Minibinder designs against a very short patch repair endonuclease

The target was the very short patch repair endonuclease from Bifidobacterium, possibly a single domain of it.

Target sequence: MSHIRGKDTSIEVLVRSYLFRRGLRFRKNDRRYPGHPDVVLPKWRTIVFVNGCFWHAHANCKAFSRPKSNVEFWSVKLMRNGERDRLQHAQLVADGWRVIVVWECELAKPVREARLARLYDQITAMPDGQPGIIDDTIPAGGKGEPGTIV

Starting binder: GAEELRRRFERLARRKLEEALAAGLTTAVELAFVPHSIMNEIIAEVERRLGNGRVSREYRREIVQILIEFQESLWEEVGEVAEREKRRRRQ

All structures and binding effects described here were computed, and none was observed in an experiment.

The first design edited the starting binder, which served as the template, meaning the best design so far. It carried M39->L/V64->I/I68->L. Binder M39, in helix 2, had rested against target E83, while in helix 3, V64 met target A90 and Q91 and I68 met target L87. The design was inferior by the score. It had no reliably modelled binding position, so its contacts were unknown. All three side chains stayed hydrophobic, suggesting that shape mattered at one or more of these sites.

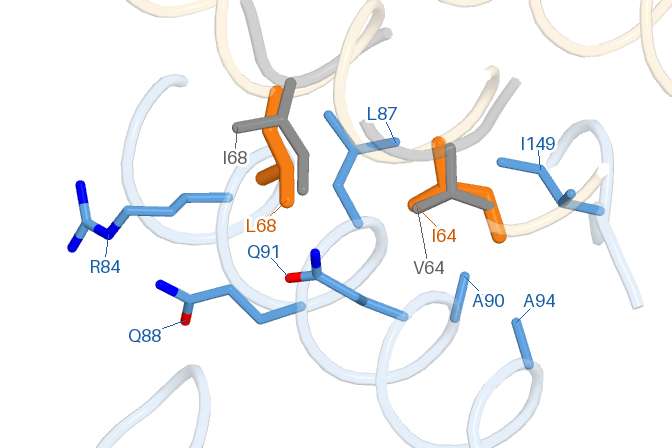
Binder edits V64->I/I68->L near target L87, A90 and Q91, with old side chains in gray, new ones in orange and target residues in blue. Throughout, dashed lines are the polar contacts of just the one model drawn; only those that persist from model to model count as bonds in the text.

In H36->N/Q71->V, both original binder residues had hydrogen-bonded to target E83. H36 also lay against target M79, and Q71 against target L87. Predicted affinity decreased, and the binder could not be placed with confidence. Valine cannot hydrogen-bond through its side chain and asparagine lacks histidine's ring, so weaker engagement around target E83 was a possible cause.

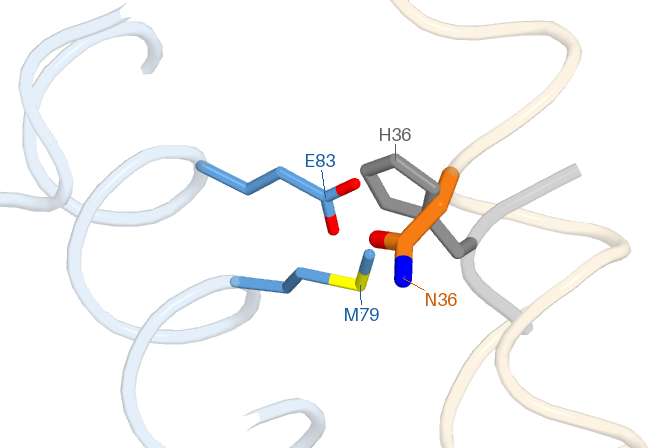
Binder edit H36->N beside target M79 and E83.

E62->Q/Q71->W/E72->Q/E83->K altered the binder's helix 3. Apart from Q71, only binder E72 had reached the target, grazing its R80. The set was expected to hurt binding and gave no dependable complex. Tryptophan may have been too bulky beside target L87, although the three charge changes could also have contributed.

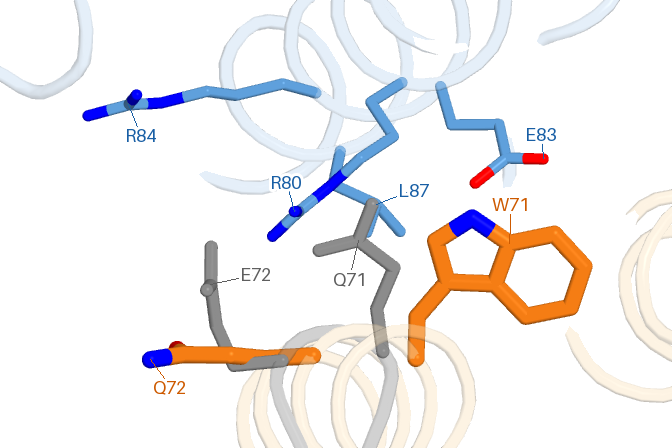
Binder edits Q71->W/E72->Q, overlaid on the template's pose, with target R80, E83, R84 and L87.

Next came V29->K/Q65->S, where binder V29 had leaned on target E72 and Q65 had only brushed target Q91. The pair proved inferior by the score. Although a lysine near a glutamate might form a salt bridge, the modelled arrangement was too uncertain to show one or to explain the result.

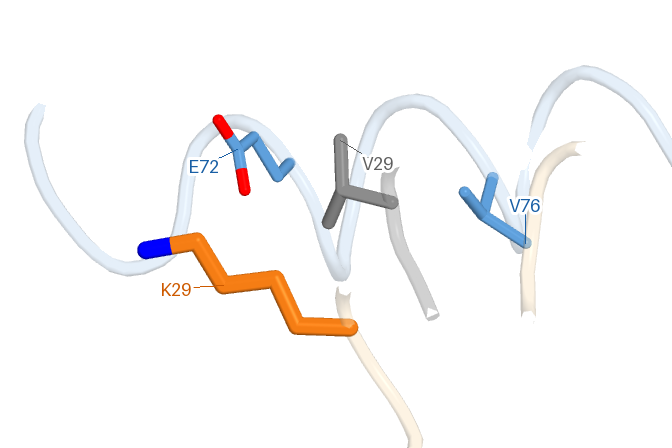
Binder edit V29->K near target E72 and V76.

Q71->K alone replaced the binder glutamine that bonded to target E83 and touched target L87. Predicted affinity increased greatly, and this design became the template. K71 kept the L87 contact but gave up the hydrogen bond and sat near the like charge of target R80. Binder V64 gained contact with target A94, while H36 lost its packing against target E83. These contacts did not explain so large a gain, though lysine's flexible carbon chain may have suited L87.

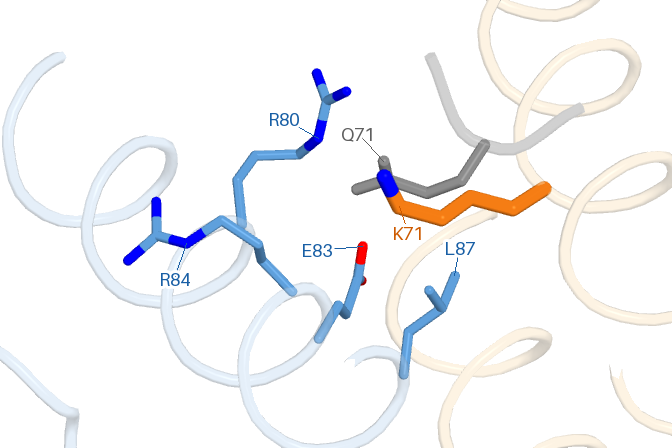
Binder edit Q71->K among target R80, E83, R84 and L87.

I43->E/W75->N changed two hydrophobic binder residues. In the template, I43 lay against target E83 and R86, and W75 against target R80. The design was far inferior by the score, with no trustworthy placement. Both old residues probably covered the carbon portions of charged target side chains, which polar replacements would do poorly. E43 may also have been repelled by target E83.

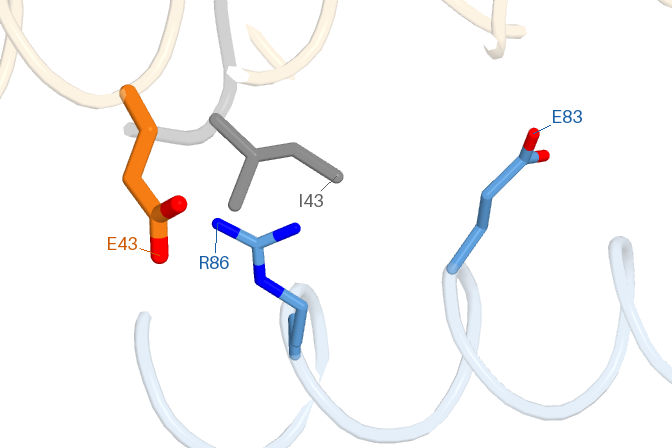
Binder edit I43->E, overlaid on the template's pose, with target E83 and R86.

V29->L/N40->V/E47->F fell in helix 2. Binder V29 had touched target E72, while N40 hydrogen-bonded to target R86 and E47 formed a salt bridge with it. The combination was expected to help binding and was carried forward. The binder shifted, and F47 settled against target H89, A90, I133 and P146. L29 kept the E72 contact and added a backbone hydrogen bond to it, whereas V40 made no lasting contact. Binder I43 gained target L87, and R61 lost target A94. Covering a largely nonpolar patch with an aromatic ring plausibly outweighed the lost polar bonds, but no edit was tested alone.

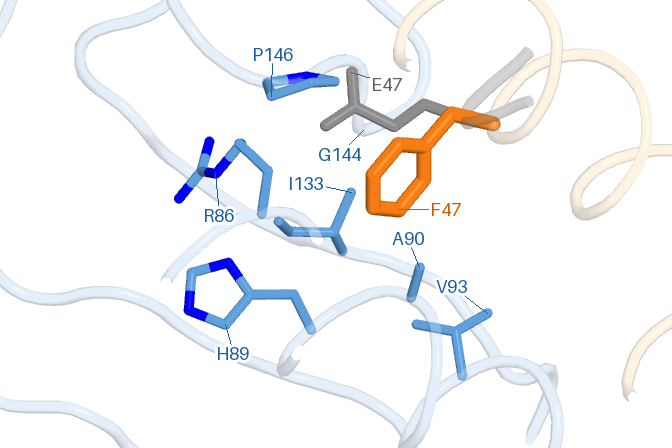
Binder edit E47->F with target R86, H89, A90, I133 and P146.

In R14->K/A28->K/F33->R/E80->R, binder A28 had been just within reach of target E72, and F33 had rested on target M79. Binder R14, in helix 1, and E80, in helix 3, had no steady partners. Predicted affinity increased, making this the new template. K28 lay along target E72, R33 kept the M79 contact, and H36 regained its packing against target E83. The other two edited sites still made no regular contact. Added positive charge may have suited the nearby target glutamates, though no new salt bridge appeared.

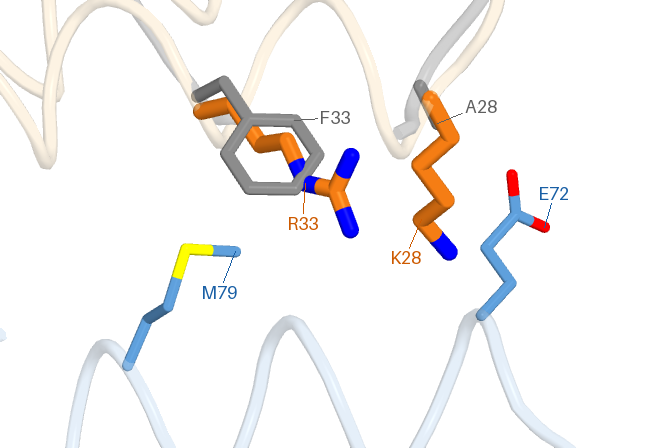
Binder edits A28->K/F33->R beside target E72 and M79.

M39->R/F47->Y/K71->R involved binder residues that touched target E83, the patch around target I133, and target L87, respectively. The edits were expected to hurt binding badly, and no reliable pose emerged. Tyrosine's hydroxyl may have fitted the patch poorly, or the new arginines may have clashed with the target's own. The causes could not be separated.

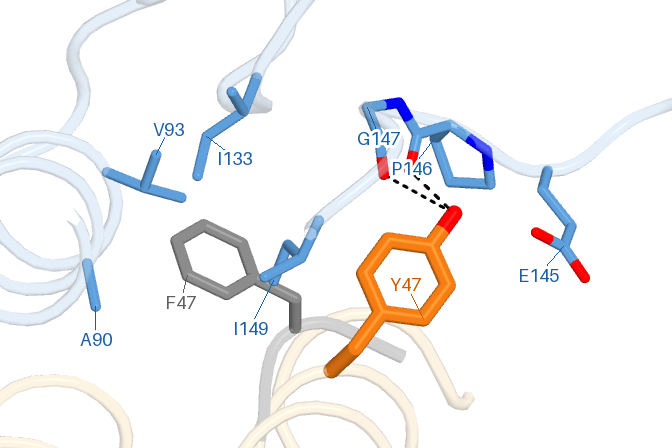
Binder edit F47->Y near target A90, V93, I133 and P146.

Before I43->M/R57->H, binder I43 contacted target R86 and L87, and R57 skimmed target A94 and D95. Predicted affinity decreased. M43 retained only R86, and H57 only a faint touch on A94. Binder F47 gained target V93, but R33 lost target M79, and H36 lost both its packing and its hydrogen bond to target E83. Branched isoleucine may have seated helix 2 better than flexible methionine, although the edit at 57 could have shared the blame.

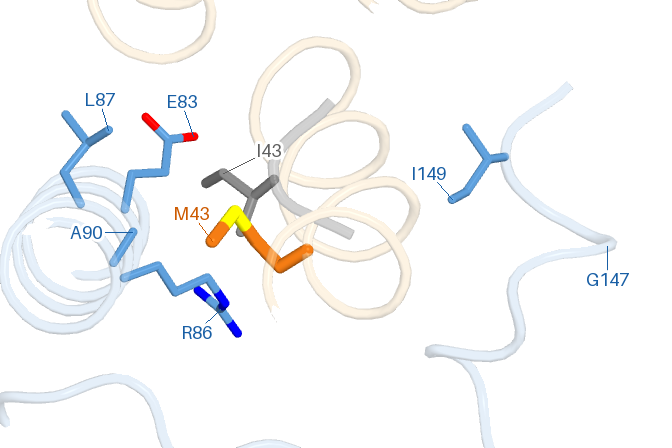
Binder edit I43->M with target E83, R86 and L87.

R60->K changed a helix 3 binder residue that lay against target A94. The score was essentially unchanged, and the template was kept. K60 made the same contact, while binder H36 picked up target I149 and V150 and binder I43 picked up target G147. Either long, basic side chain apparently sufficed, and the added contacts with the target's tail brought no evident benefit.

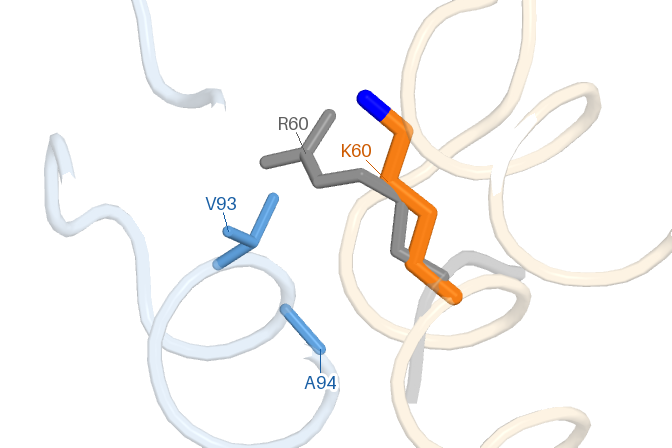
Binder edit R60->K beside target V93 and A94.

For K28->Y/E76->A, binder K28 had contacted target E72, whereas binder E76 had no regular partner. Predicted affinity stayed about level, so neither edit was adopted. Y28 only grazed target V76 and R80, A76 remained out of contact, and binder L29 lost its backbone hydrogen bond to target E72. The contacts with E72 therefore seemed dispensable.

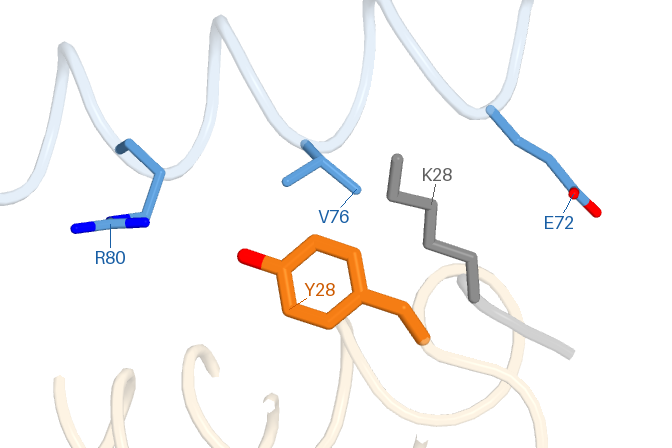
Binder edit K28->Y near target E72, V76 and R80.

M39->T/R61->D/K71->A replaced the binder methionine against target E83, the arginine salt-bridged to target D95, and the lysine against target L87. The result was far inferior by the score. D61 now faced the like charge of D95, A71 scarcely reached L87, and T39 touched both E83 and L87. The binder shifted, with R33 and H36 losing target M79 and A32 moving onto it from target V76. Repulsion at 61 and lost reach at 71 were likely contributors, which new contacts from binder I42 and F47 did not offset.

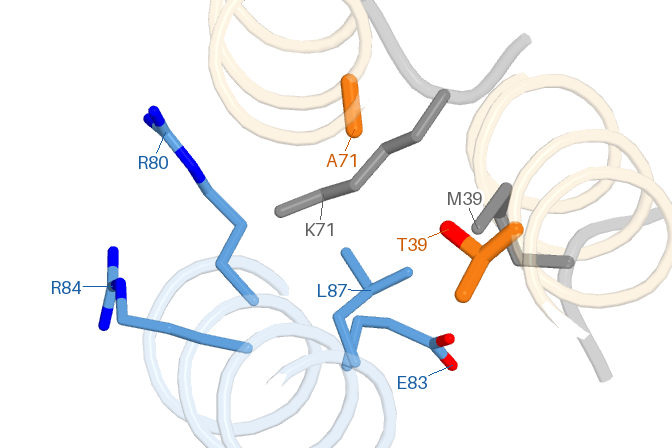
Binder edits M39->T/K71->A with target R80, E83, R84 and L87.

H36->D/L67->F/W75->G affected both binder residues that hydrogen-bonded to target E83, H36 and W75, which also touched target M79 and R80, respectively. Binder L67 had rested on target L87. Predicted affinity decreased sharply, and the complex could not be modelled with any certainty. Aspartate probably repelled target E83, glycine removed a large contact surface and may have loosened helix 3, and phenylalanine may have crowded target L87.

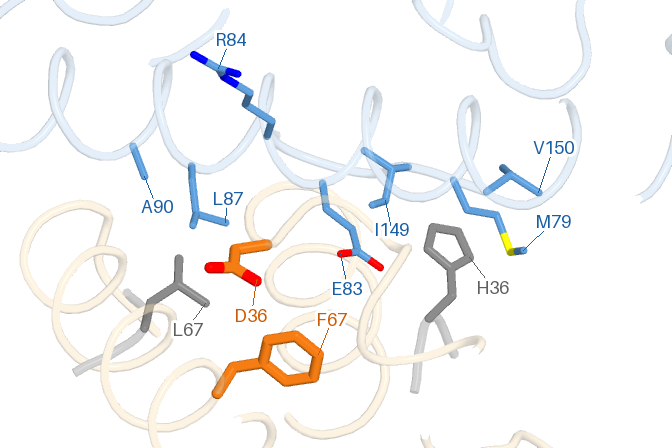
Binder edits H36->D/L67->F near target M79, E83 and L87.

In P35->A/A44->D, both in helix 2, binder P35 had no steady contact and A44 lightly touched target E145. This design was superior by the score and became the template. D44 formed a salt bridge with target R86, restoring the kind of pairing that binder E47 once supplied. A35 made no regular contact, but replacing proline may have steadied the helix. Either edit could have produced the gain, which came despite binder L29, A32 and V64 losing interactions with target E72, V76 and A94, respectively.

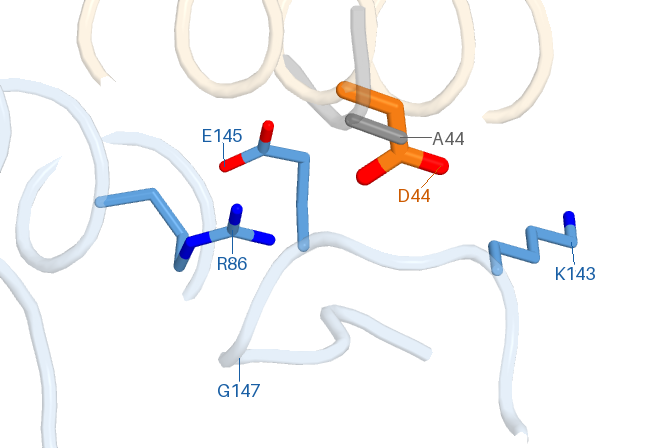
Binder edit A44->D with target R86, K143 and E145.

That design was the best overall, far superior to the start by the score and with a confidently predicted interface. It carried R14->K/A28->K/V29->L/F33->R/P35->A/N40->V/A44->D/E47->F/Q71->K/E80->R.

Final binder: GAEELRRRFERLAKRKLEEALAAGLTTKLELARVAHSIMVEIIDEVFRRLGNGRVSREYRREIVQILIEFKESLWEEVGRVAEREKRRRRQ

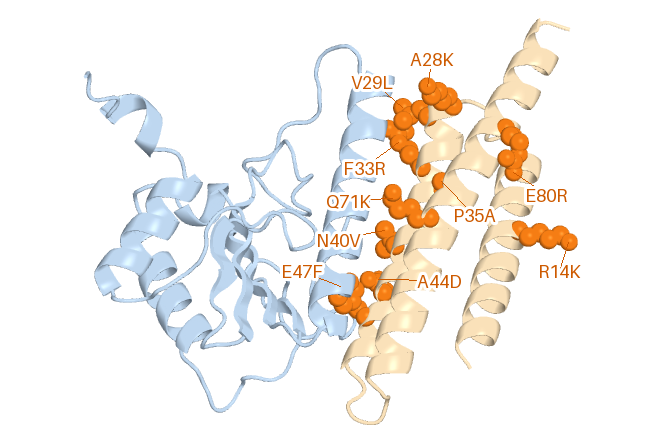
The final complex, with the target in pale blue, the binder in pale orange and side chains that differ from the start as orange spheres.

The predictions favored a binder whose helices 2 and 3 covered the target helix from M79 to D95. Hydrophobic binder residues carried the middle: M39 against target E83, I43, L67 and I68 around target L87, V64 and L50 near target A90, and F47 on the patch formed by target H89, A90 and I133. Lysine at binder 71 was the only gain traced to a single edit. Around this core, the favored pattern had ring hydrogen-bond donors at binder 36 and 75 for target E83, an acid at binder 44 for target R86, and a base at binder 61 for target D95. Binder 28 and 60 tolerated the substitutions tried.

The predictions argued against acids at binder 36, 43 or 61, which faced target acids, and against shrinking W75 or K71. Even conservative swaps in the core appeared in designs with lower predicted affinity. These cautions all came from combined edits, so they were less certain for any one position.